# Designing a minibinder against UniProt A7UA95

The target is the protein with UniProt accession A7UA95, or possibly one domain of it: ASLSLLSISDLVPDLQFIFFWMSNAIEILYFIQQKSPAYMQTIELMDDKAGSKESLLSATISANEEAMTILEEVIMYTFQQCVYYITKTLYVVLPGLLDCNPFGTEPSSEQCRRAAGVCVCAVCVMPEAVRRVVSVFQTTSDLLQQYQVHSEIQSQMFAYLFFFTNVSLFNQLIDKGPARGWFQRSRVLQIQASVKILLDWAKGAGHNHLAQKFFAKFCSTVTILASPPQQLSQMSWKALCAEHPSLKPVQLHRILTQYQLMAELGPLPIWQPSSEDEAYIYRTVDLLESFENH

The starting binder is: SLRKRAEELIRKAQELLEKVEELIREAEEKGAPEEVEELLKEAEELAQAAKFLARLALIALERGDPEFARLLLEAAKILLDLAEELIKEAERLLE

Every structure and outcome here is predicted, and none comes from measurement.

## The binder's second helix

What does changing the binder's phenylalanine 52 to aspartate do? It leaves predicted binding about unchanged. Neither version can be placed reliably on the target, so there are no contacts to compare. The starting design remains the baseline, the best design so far.

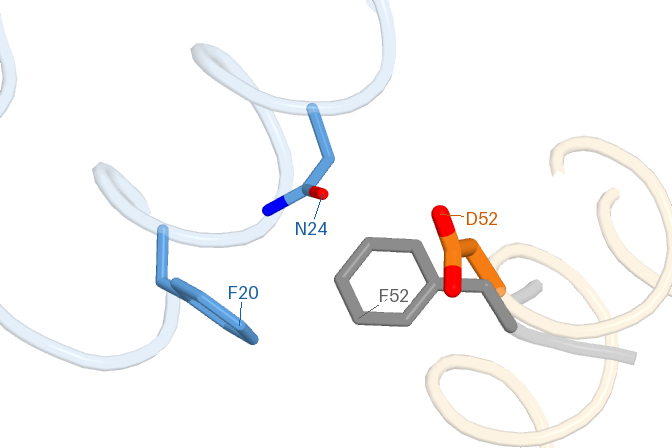
Phenylalanine 52 (gray) to aspartate (orange), with target Phe20 and Asn24 (blue). Here and below, any dashes link polar atoms that lie close in one sampled model; only those that persist from model to model count as bonds in the text.

With leucine 56 changed to methionine, does the binder hold the target less or more avidly? Far more avidly, in the prediction. It now has a well-defined position, with Met56 against target Trp21. Flexible methionine may adapt well to that broad ring. This becomes the baseline.

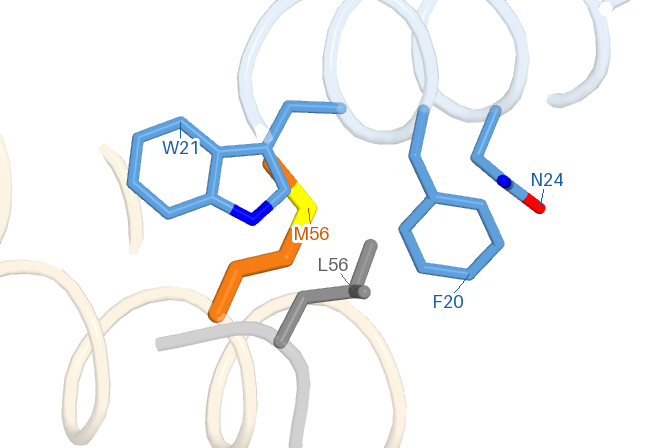
Leucine 56 to methionine, with target Phe20, Trp21 and Asn24.

## Around the target's Trp21

Does the binder bind better with methionine 56 to leucine, phenylalanine 68 to leucine and leucine 82 to methionine? No, predicted binding is probably worse. Leu56 still meets target Trp21. On the third helix, Leu68 trades target Val74 for Thr78, and Met82 trades target Thr60 for Asn64. No single change can be blamed, and none is kept.

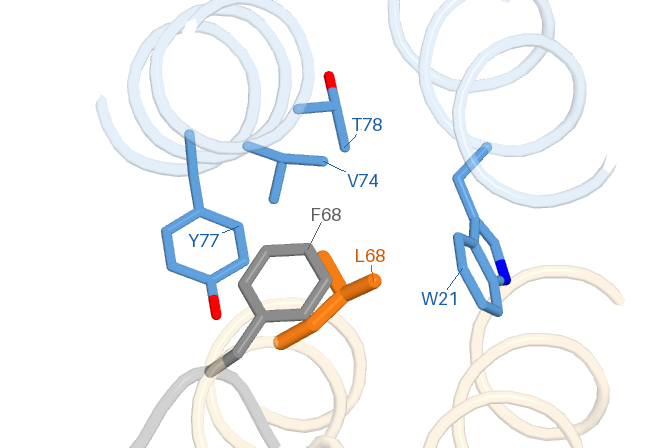
Phenylalanine 68 to leucine, with target Trp21, Val74, Tyr77 and Thr78.

Is phenylalanine 52 to tryptophan going to weaken binding? No, the two are predicted to bind about equally. Both rings lie against target Phe20 and Asn24. Tryptophan adds a hydrogen bond to Asn24 without evident benefit, so Phe52 stays.

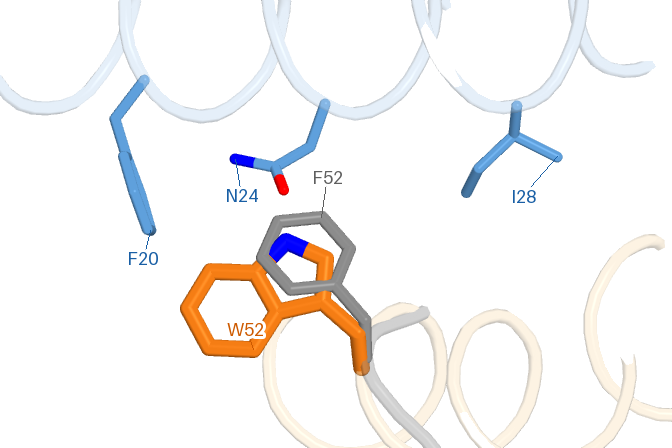
Phenylalanine 52 to tryptophan, with target Phe20, Asn24 and Ile28.

What do methionine 56 to leucine and isoleucine 59 to tryptophan do together? They greatly impair predicted binding. Both positions still touch target Trp21, and Trp59 also reaches Phe17, but binder Ala49, Phe52 and Leu53 lose contact with target Ile28, Phe20 and Leu71, respectively. The bulky ring may displace the helix, though losing methionine could also matter. The baseline stands.

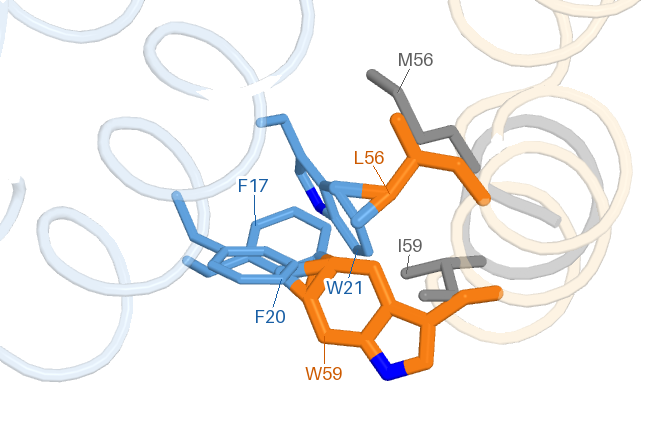
Isoleucine 59 to tryptophan and methionine 56 to leucine, with target Phe17, Phe20 and Trp21.

## Across the binder's second and third helices

Do phenylalanine 68 to leucine and leucine 82 to tryptophan make binding less or more avid? Far more avid, as modelled. Leu82 touches only target Thr60 and Ala63, whereas Trp82 also reaches Ile32, Tyr39 and Asn64, plausibly filling a space between target helices. Leu68 keeps target Trp21 and Tyr77 while exchanging Val74 for Thr78. The gain belongs to the pair, and both join Met56 in the baseline.

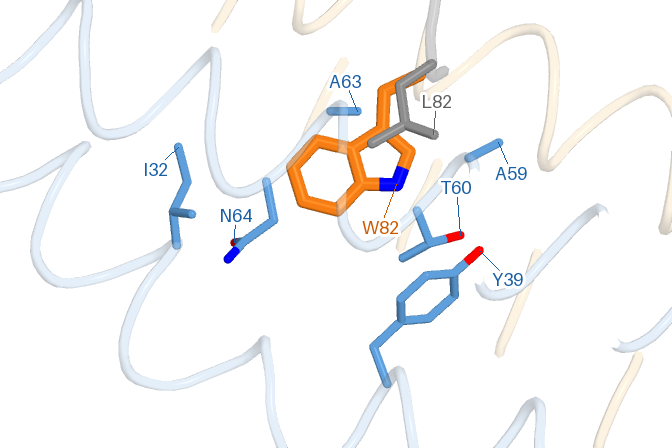
Leucine 82 to tryptophan, with target Ile32, Tyr39, Thr60, Ala63 and Asn64.

Does binding improve with methionine 56 to phenylalanine and tryptophan 82 to leucine? No, it is predicted to be far worse. Phe56 keeps target Phe20, Trp21 and Asn24 as neighbours but loses the backbone hydrogen bond to Trp21. Leu82 falls short of target Ile32, Tyr39 and Asn64. A rigid ring at one site and a gap at the other may both contribute, and neither change is kept.

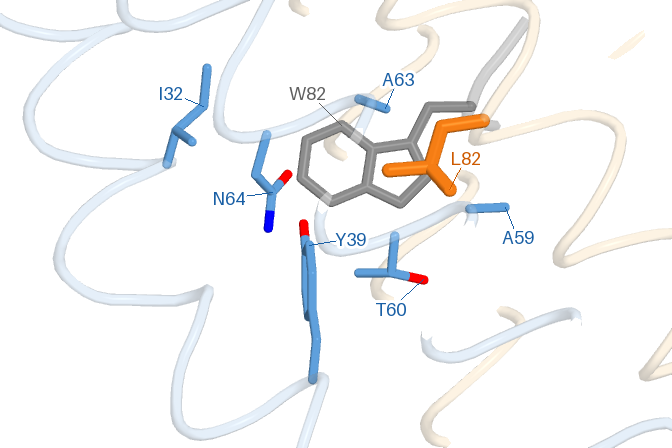
Tryptophan 82 to leucine, with target Ile32, Tyr39, Thr60, Ala63 and Asn64.

Is a variant with phenylalanine 52 to tyrosine, methionine 56 to leucine and tryptophan 82 to leucine going to bind worse? Yes, slightly, by the prediction. Tyr52 swaps target Phe20 for Ile28 and hydrogen bonds to Asn24. Leu56 preserves methionine's contacts, while Leu82 again reaches only target Thr60 and Ala63. The baseline is unchanged.

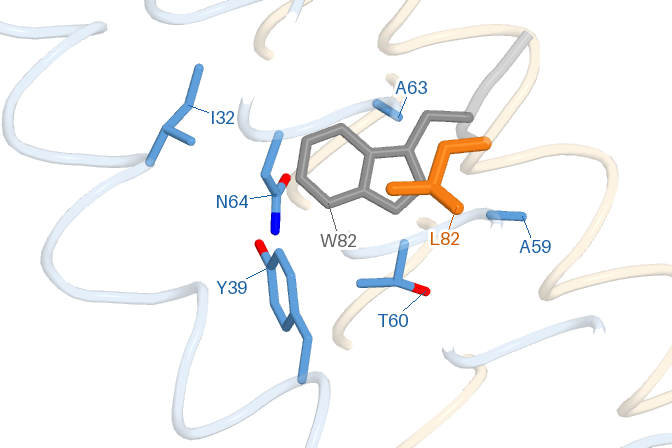
Tryptophan 82 to leucine, shown with target Ile32, Tyr39, Thr60 and Ala63.

What happens with phenylalanine 52 to tryptophan, methionine 56 to leucine and tryptophan 82 to leucine? Predicted binding is impaired. Trp52 makes the same contacts as the tyrosine, and Leu82 has the same short reach, but here Leu56 lacks the backbone hydrogen bond to target Trp21. That may contribute to the clearer loss. These changes are dropped.

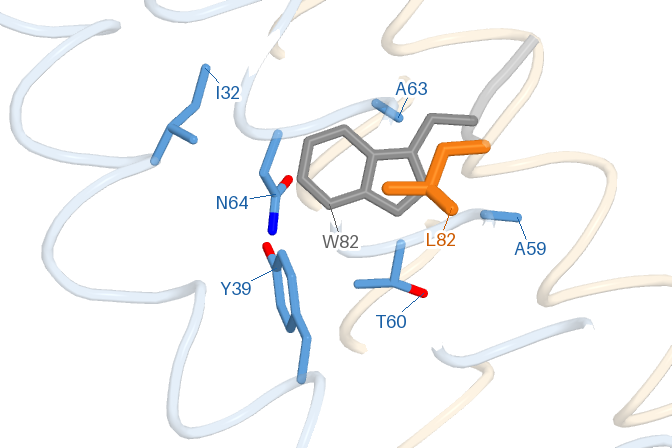
Tryptophan 82 to leucine, alongside target Ile32, Tyr39, Ala63 and Asn64.

## The target's Tyr77 and the wider interface

With glutamate 67 changed to arginine, is the target bound less or more avidly? Slightly more avidly, as computed. Either side chain rests on target Tyr77, and binder Leu71 gains a contact with target Glu73. Arginine's flat, positive tip may suit the aromatic ring better than a carboxylate does. Arg67 joins the baseline.

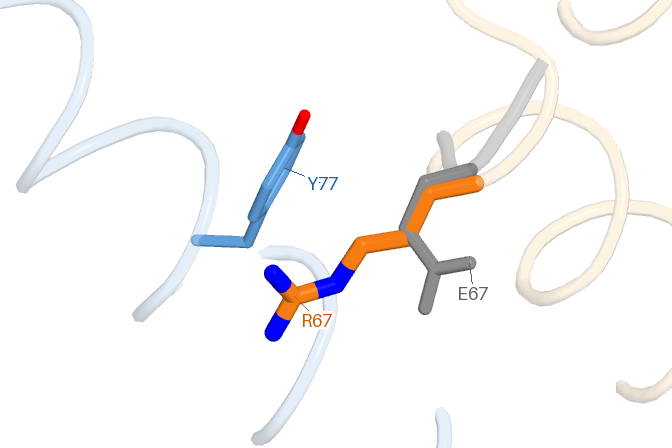
Glutamate 67 to arginine, with target Tyr77.

Does this baseline bind better with methionine 56 to leucine and tryptophan 82 to leucine? No, it is expected to bind worse. Leu56 keeps the backbone hydrogen bond but loses target Asn24, and Leu82 gives up target Ile32, Tyr39 and Asn64. Binder Phe52 and Ile59 also leave target Phe20, suggesting looser packing at both sites. Neither change is adopted.

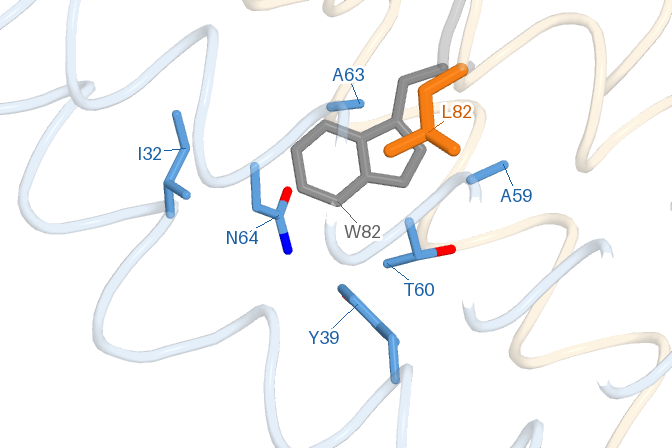
Tryptophan 82 to leucine, with target Ile32, Tyr39, Thr60, Ala63 and Asn64.

Are arginine 67 to glutamate and tryptophan 82 to leucine going to weaken binding? Yes, though the predicted loss is slight. Glu67 only grazes target Tyr77, and Leu82 loses tryptophan's extra contacts. So mild a cost suggests that Leu68, still present, has a share in the earlier large gain. The baseline holds.

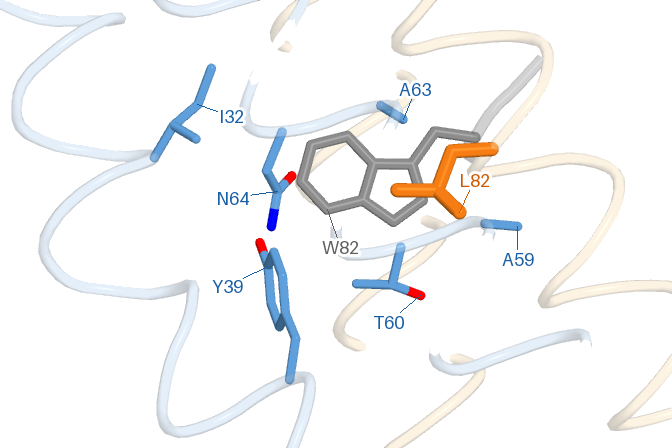
Tryptophan 82 to leucine, shown with target Ile32, Tyr39, Thr60 and Ala63.

What does phenylalanine 52 to threonine do? It leaves predicted binding about the same. The small side chain loses target Phe20 and scarcely brushes Asn24, so the ring's contacts appear dispensable. With nothing gained, Phe52 stays.

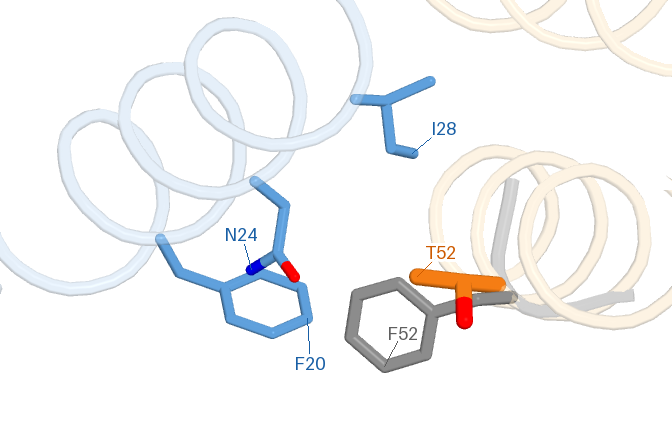
Phenylalanine 52 to threonine, with target Phe20, Asn24 and Ile28.

Do methionine 56 to isoleucine, arginine 67 to glutamate and tryptophan 82 to leucine make binding less or more avid? Slightly less avid, in the prediction. Ile56 loses target Asn24 but keeps Phe20, Trp21 and the backbone hydrogen bond. Glu67 still meets target Tyr77, and Leu82 retreats to target Thr60 and Ala63. The outcome resembles that of the latter two changes alone, so isoleucine seems tolerated. None of the three is kept.

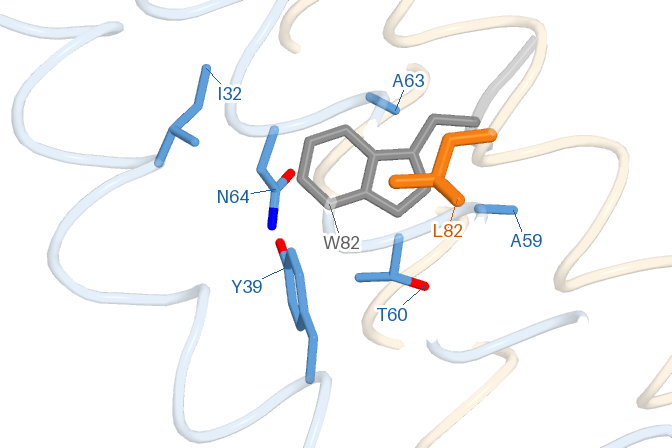
Tryptophan 82 to leucine, alongside target Ile32, Tyr39, Ala63 and Asn64.

## The whole interface

The best design carries Met56, Arg67, Leu68 and Trp82, and is predicted to bind far better than the start: SLRKRAEELIRKAQELLEKVEELIREAEEKGAPEEVEELLKEAEELAQAAKFLARMALIALERGDPRLARLLLEAAKILLDWAEELIKEAERLLE

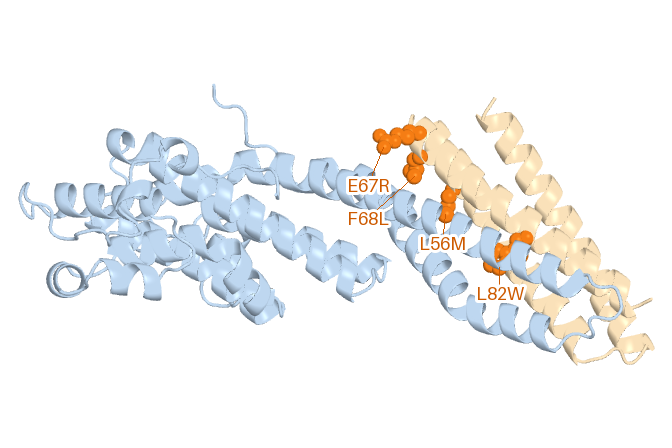
The final complex, with the target pale blue, the binder pale orange and side chains that differ from the start as orange spheres.

The predictions favor a binder that covers two largely nonpolar patches. At the first, binder Met56, Ile59 and Leu68 surround target Trp21. Methionine at 56 gives the only large gain from a single change, although leucine can make the same contacts, so these do not explain its advantage. At the second, the predictions favor a large aromatic at binder position 82, spanning target Ile32, Tyr39, Thr60, Ala63 and Asn64, with the benefit seen alongside Leu68. Binder Arg67 against target Tyr77 adds a little.

Binder position 52 tolerates large and small side chains, and an added hydrogen bond there brings no clear predicted gain. The combinations most to avoid put a new bulky ring beside target Trp21: Trp59 with Leu56, and Phe56 with Leu82.